# Nanobody design against Csm2

The target was the CRISPR system Cms protein Csm2 from Peptoniphilus indolicus.

Target sequence: MISKLGYVDEAEKIIKNLSERKLLNTNQIRKILSKVSVIYEKAKRKTGNLTEQEKMDLQVLRAHLIYDSGRDEGVRRFVSEAKLVENIKEIGDSREKLLIFCGYMEALVAYHKYYLANKSN

Starting nanobody (numbered sequentially, not by an antibody scheme): EVQLVESGGGLVQAGGFLRLSCELRGSTVEGYGVAWFRQAPGKEREFVAGMSFNTFYAEFVKGRFTISRDNAKSTVYLQMSSLKPEDTAIYFCARANSPFLSMDPEDYDYWGRGTQVTVSS

All structures and binding effects described here were computed, not measured.

## Round 1: F53Y and M103I

F53Y in the nanobody's CDR2 and M103I in its CDR3 gave lower predicted affinity than the starting design. One change added a hydroxyl to a ring, and the other replaced a flexible chain with a branched one. Neither design could be placed reliably on the target, so contacts offered no explanation. The start remained the baseline.

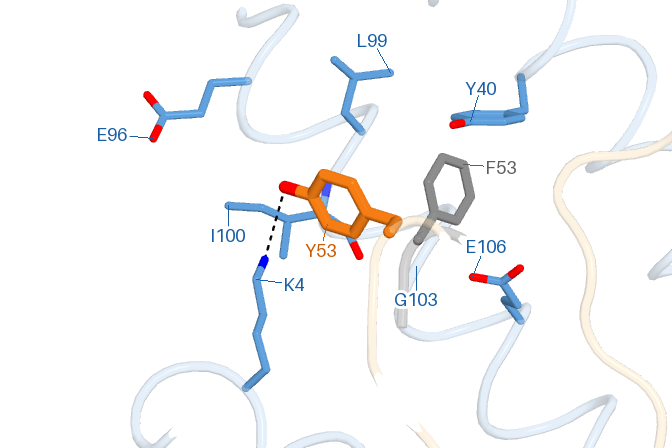
F53Y near target Y40, G103 and E106, with the old side chain gray, the new one orange and target residues blue. The close-ups each come from a single predicted structure, whose polar contacts are dashed; the text goes by what most predictions agree on, which may be fewer bonds.

## Round 2: F53V and D104Y

With F53V in CDR2 and D104Y in CDR3, predicted affinity was higher, and this design became the baseline. A well-defined pose appeared, with binder V53 against target Y40 and binder Y104 against target K113. Valine may have fitted where a ring was too bulky, but the effects of the two changes could not be separated.

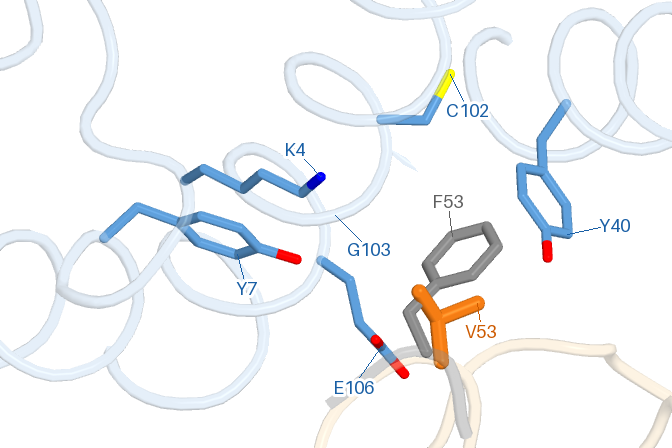
F53V with target Y7, Y40, G103 and E106.

## Round 3: L101P and Y104F

The CDR3 changes L101P and Y104F made a design far inferior by the score. In the baseline, the backbone of binder L101 hydrogen-bonded to target E106, and binder Y104 lay against target K113. The variant had no dependable pose. Proline lacks a backbone NH and restricts loop shape, a plausible cause, though the tyrosine hydroxyl was removed at the same time.

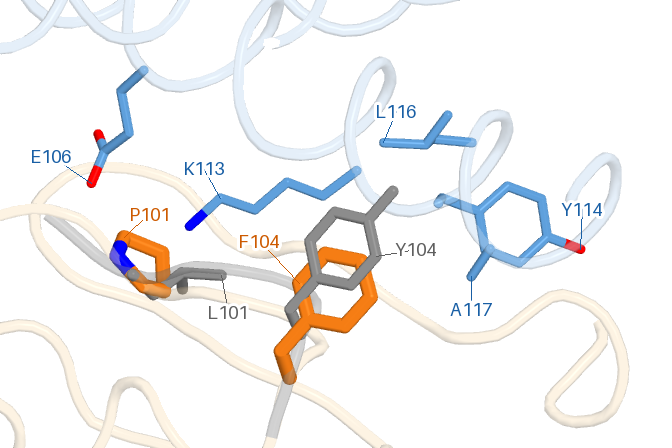
L101P and Y104F with target E106, K113 and Y114.

## Round 4: F100V and Y104E

Predicted affinity was much lower after F100V and Y104E, both in CDR3. Binder F100 had rested on a largely nonpolar helical patch formed by target L33, V36, S37, Y40 and E106. Valine probably covered too little of it. Glutamate at binder position 104 could in principle pair with target K113, but the variant's placement was too uncertain to tell.

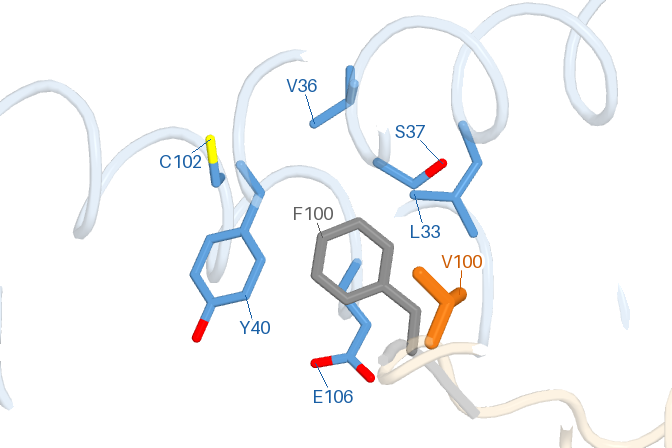
F100V, laid onto the baseline pose, with target L33, V36, S37 and Y40.

## Round 5: F100V and D107S

Pairing F100V with another CDR3 change, D107S, produced a design that was far inferior by the score. Binder D107 had formed salt bridges with target R30 and K113, which neutral serine cannot do. The pose again became unreliable. The recurrence of F100V cast suspicion on losing the ring, although the missing charge may also have mattered.

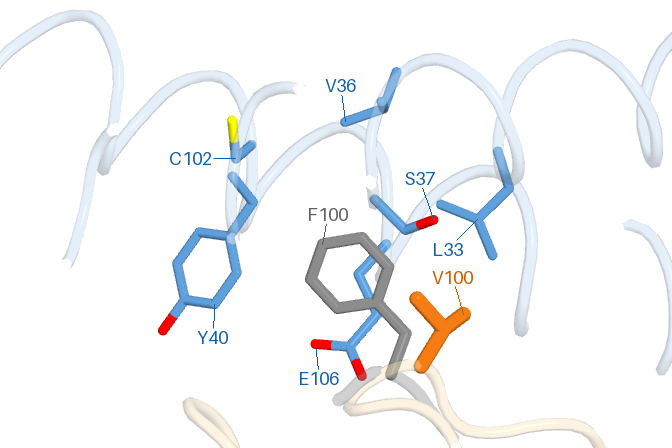
F100V on the baseline pose, beside target L33, V36, Y40 and E106.

## Round 6: N54F and F100Y

N54F in CDR2 with F100Y in CDR3 left predicted affinity far lower. Binder N54 had hydrogen-bonded to target Y7, E106 and the backbone of G103, while also touching target V8. Phenylalanine cannot make those side-chain bonds, and tyrosine at binder position 100 brought a hydroxyl to a mostly nonpolar patch. Either could explain why no convincing pose emerged.

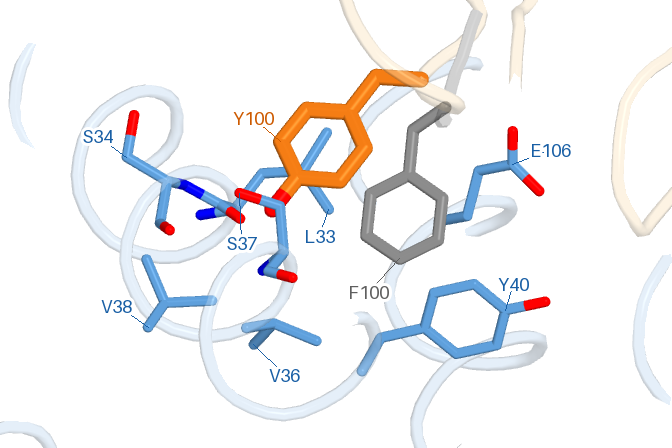
F100Y overlaid on the baseline pose, with target L33, V36, S37 and Y40.

## Round 7: S102H

S102H alone, in CDR3, was far inferior by the score. Binder S102 had only grazed target K113, yet the histidine variant could not be positioned with confidence. So faint a contact did not explain the loss. The ring may have crowded the interface or disturbed the loop.

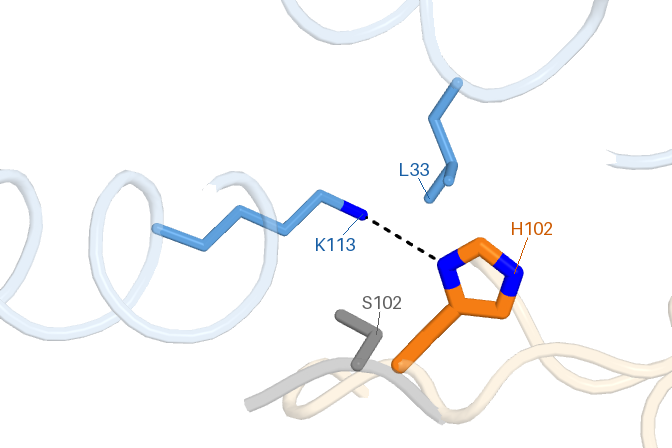
S102H with target L33 and K113.

## Round 8: N54W and P99R

Much lower predicted affinity followed N54W in CDR2 and P99R in CDR3. Tryptophan replaced the small amide that bonded to target Y7, G103 and E106, and arginine replaced a rigid proline lying against target Y40 and E41. The pose became uncertain, as it had with the other aromatic at binder position 54, though neither aromatic was tested alone.

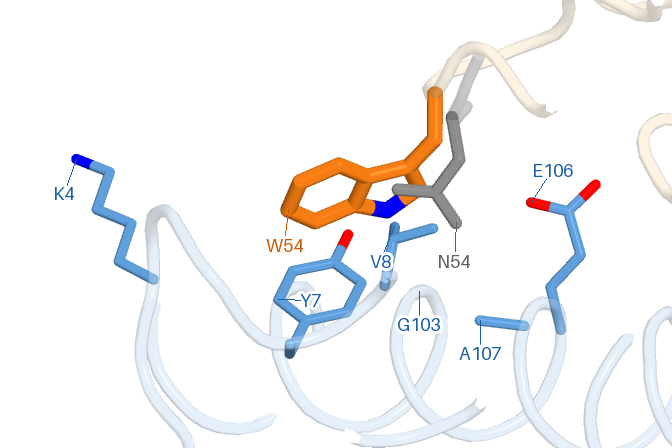
N54W placed on the baseline pose, with target Y7, V8, G103 and E106.

## Round 9: S52G

The single CDR2 change S52G gave much higher predicted affinity and became the baseline. Binder S52 had hydrogen-bonded to target E106, which glycine only brushed. In exchange, the backbones of binder V53 and N54 both gained hydrogen bonds to that glutamate, and binder E59 no longer sat near the like-charged target E12.

Removing the side chain probably gave the loop the room or flexibility to cradle the carboxylate with its backbone. An existing hydrogen bond can thus be worth giving up.

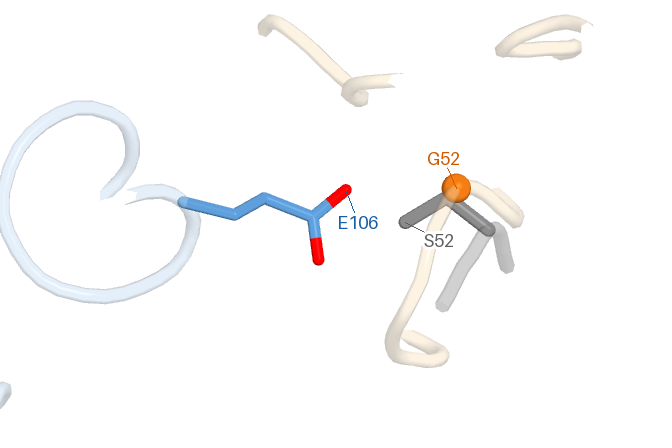
S52G beside target E106.

## Round 10: F100L and Y104F

F100L and Y104F in CDR3 were together inferior by the score. Binder L100 still met target L33, V36, S37 and Y40, but no longer reached C102 or E106. Binder Y104 had hydrogen-bonded to the backbone of target K113 and A117, whereas F104 simply lay against target R30 and K113.

Elsewhere, binder S98 gained a hydrogen bond to target S37 and binder L101 leaned on target E106, while binder N54 and M103 lost touch with target V8 and Y114, respectively. The losses apparently outweighed the gains.

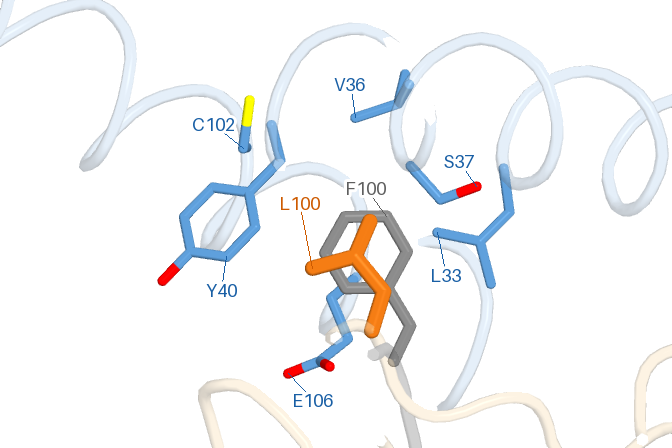
F100L with target L33, V36, Y40, C102 and E106.

## Round 11: P99E

Predicted affinity was lower with P99E in CDR3. Binder P99 had nestled against target S37, Y40 and E41. Glutamate kept the Y40 contact and formed a salt bridge with target K44, but lost S37 and sat close to the negative E41. Repulsion, the loss of proline's rigidity, or both probably cost more than the bridge returned.

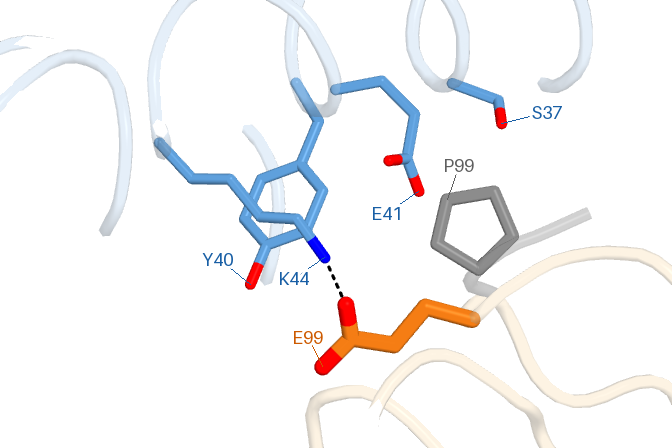
P99E with target S37, Y40, E41 and K44.

## Round 12: F56Y and Y104D

F56Y in CDR2 and Y104D in CDR3 proved superior by the score, and both were carried forward. Binder Y56 kept the ring's contacts with target E106, A107 and Y111, and traded A110 for V8. It also added hydrogen bonds to target E106 and the backbone of A107, so its hydroxyl had polar partners within reach.

Binder D104, the starting residue restored, gave up the tyrosine's backbone hydrogen bonds for a salt bridge with target K113. Binder M103 also picked up target Y111. Either change could have driven the gain, but the pose evidently did not require Y104.

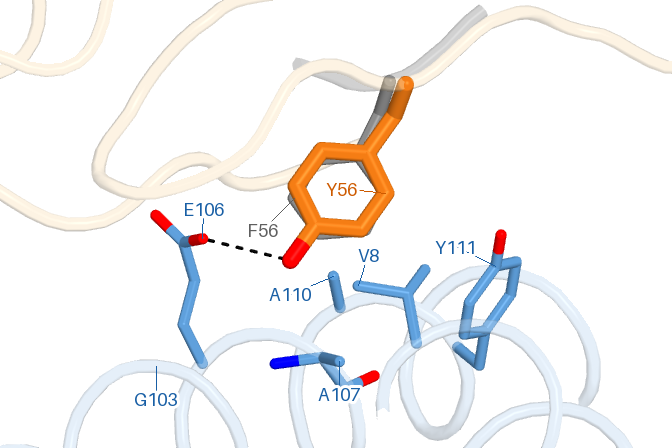
F56Y with target V8, E106, A107, A110 and Y111.

## Round 13: V53T and F100M

Combining V53T in CDR2 with F100M in CDR3 led to far lower predicted affinity. Binder T53 kept the backbone bond to target E106 and added another hydrogen bond to it, but lost contact with target G103. Binder M100 touched the same patch as phenylalanine, apart from target C102. These modest differences did not explain so large a drop. A flexible chain may have filled the patch less well than a flat ring, or threonine may have been too polar beside target Y40.

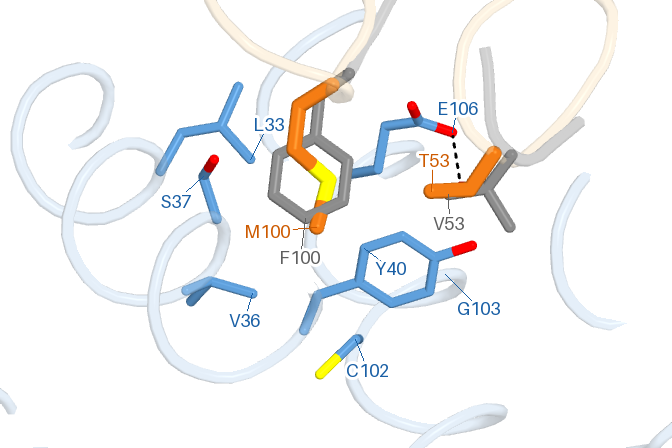
V53T and F100M with target L33, Y40, C102, G103 and E106.

## Round 14: L101A and M103F

After L101A and M103F in CDR3, predicted affinity was higher, making this the new baseline. Binder A101 preserved the backbone hydrogen bond to target E106, suggesting that the leucine side chain was dispensable. Binder F103 met target A110, Y111 and Y114, just as methionine had. The unchanged partners left the gain unexplained, though a ring may sit more snugly against those tyrosines.

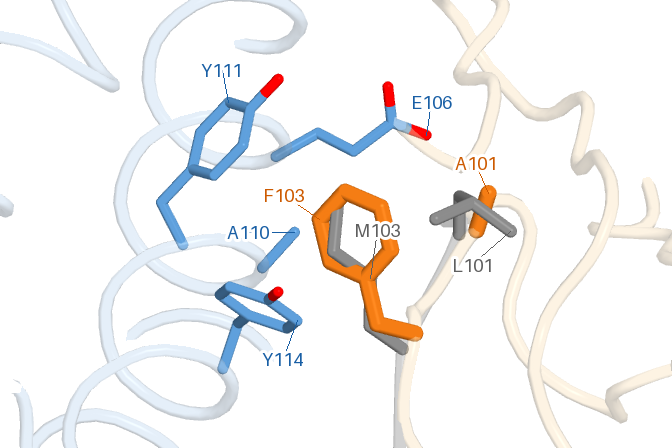
L101A and M103F with target E106, A110, Y111 and Y114.

## Round 15: F100T

On its own, F100T in CDR3 was far inferior by the score. Binder T100 retained target L33 and E106 but lost V36, S37 and Y40, and a new contact between binder N54 and target G103 did not compensate. This isolated change supported the inference that the patch favored a large nonpolar ring over a small, polar side chain.

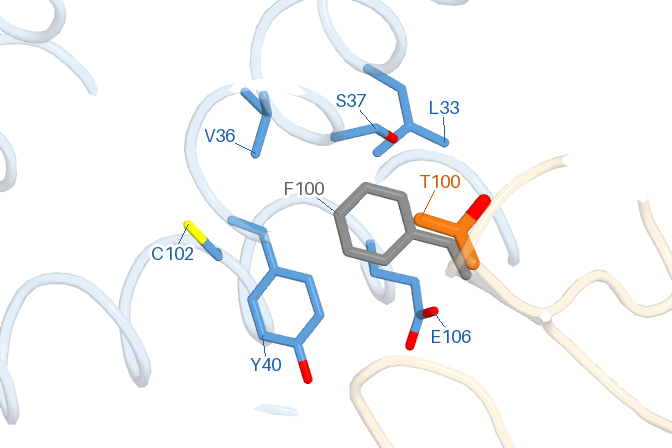
F100T with target L33, V36, S37, Y40 and E106.

## Round 16: Y56K and F103I

Y56K in CDR2 and F103I in CDR3 resulted in much lower predicted affinity. Between them, the two binder rings had covered target V8, E106, A107, A110, Y111 and Y114. Without them, no trustworthy pose was found. Lysine probably could not replace the tyrosine's flat surface and hydrogen bonds, and isoleucine may have fitted poorly, but their shares were unknown.

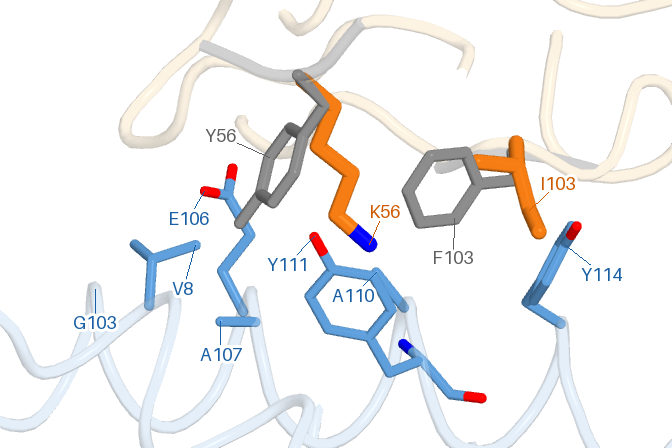
Y56K and F103I laid onto the baseline pose, with target V8, E106, A107, Y111 and Y114.

## Round 17: G31D and F103V

The design with G31D in CDR1 and F103V in CDR3 was inferior by the score. Binder D31 made a salt bridge with target K44, which glycine had scarcely reached. Binder V103 kept target Y114 and gained K113, but lost A110 and Y111, while binder Y56 shifted from target V8 to A110. Reduced coverage by the valine was a plausible cause, though it was not isolated.

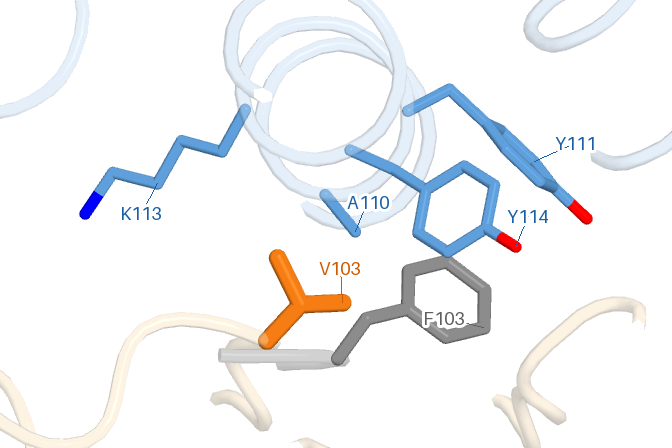
F103V with target A110, Y111, K113 and Y114.

## Final design

The best design came from round 14 and carried S52G, F53V, F56Y, L101A and M103F. It was far superior to the start by the score, and its interface was predicted with confidence.

Final sequence: EVQLVESGGGLVQAGGFLRLSCELRGSTVEGYGVAWFRQAPGKEREFVAGMGVNTYYAEFVKGRFTISRDNAKSTVYLQMSSLKPEDTAIYFCARANSPFASFDPEDYDYWGRGTQVTVSS

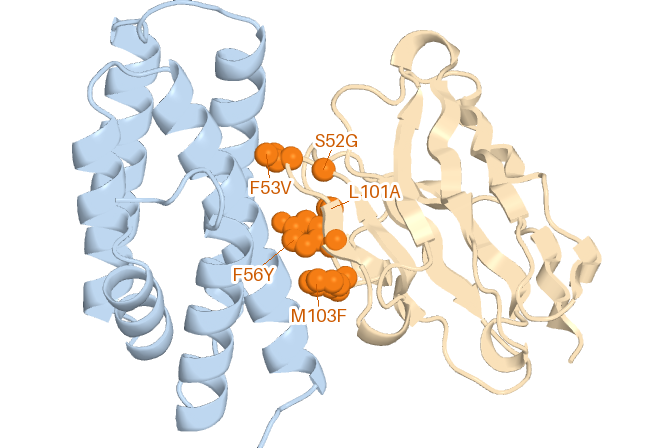
The final complex, with the target pale blue, the binder pale orange and side chains that differ from the start as orange spheres.

## What the predictions favor

The modelled interface centered on target E106, held by the backbones of binder V53, N54 and A101 and the side chains of binder N54 and Y56. The predictions favor glycine at binder position 52, apparently to allow this arrangement. They also favor a compact nonpolar residue at 53, a small hydrogen-bonding amide at 54 and a free backbone NH at 101.

Around that center, the favored binder has three rings: F100 on target L33, V36, S37 and Y40; Y56 on target V8, A107 and Y111; and F103 on target A110, Y111 and Y114. The evidence is strongest for F100, since every design that replaced it scored worse. Binder P99 suits the surface by target Y40 and E41, and binder D104 and D107 complement the charge of target K113.

The clearest changes to avoid in the binder are threonine at 100, a residue as bulky as histidine at 102, and glutamate at 99. Paired changes also argue against aromatics at 54, proline at 101, lysine at 56, branched aliphatic residues at 103 and loss of the acid at 107. Neither design that added a salt bridge to target K44 improved predicted affinity, so the predictions favor preserving the ring contacts and the bonds around target E106 over adding charges at the edge.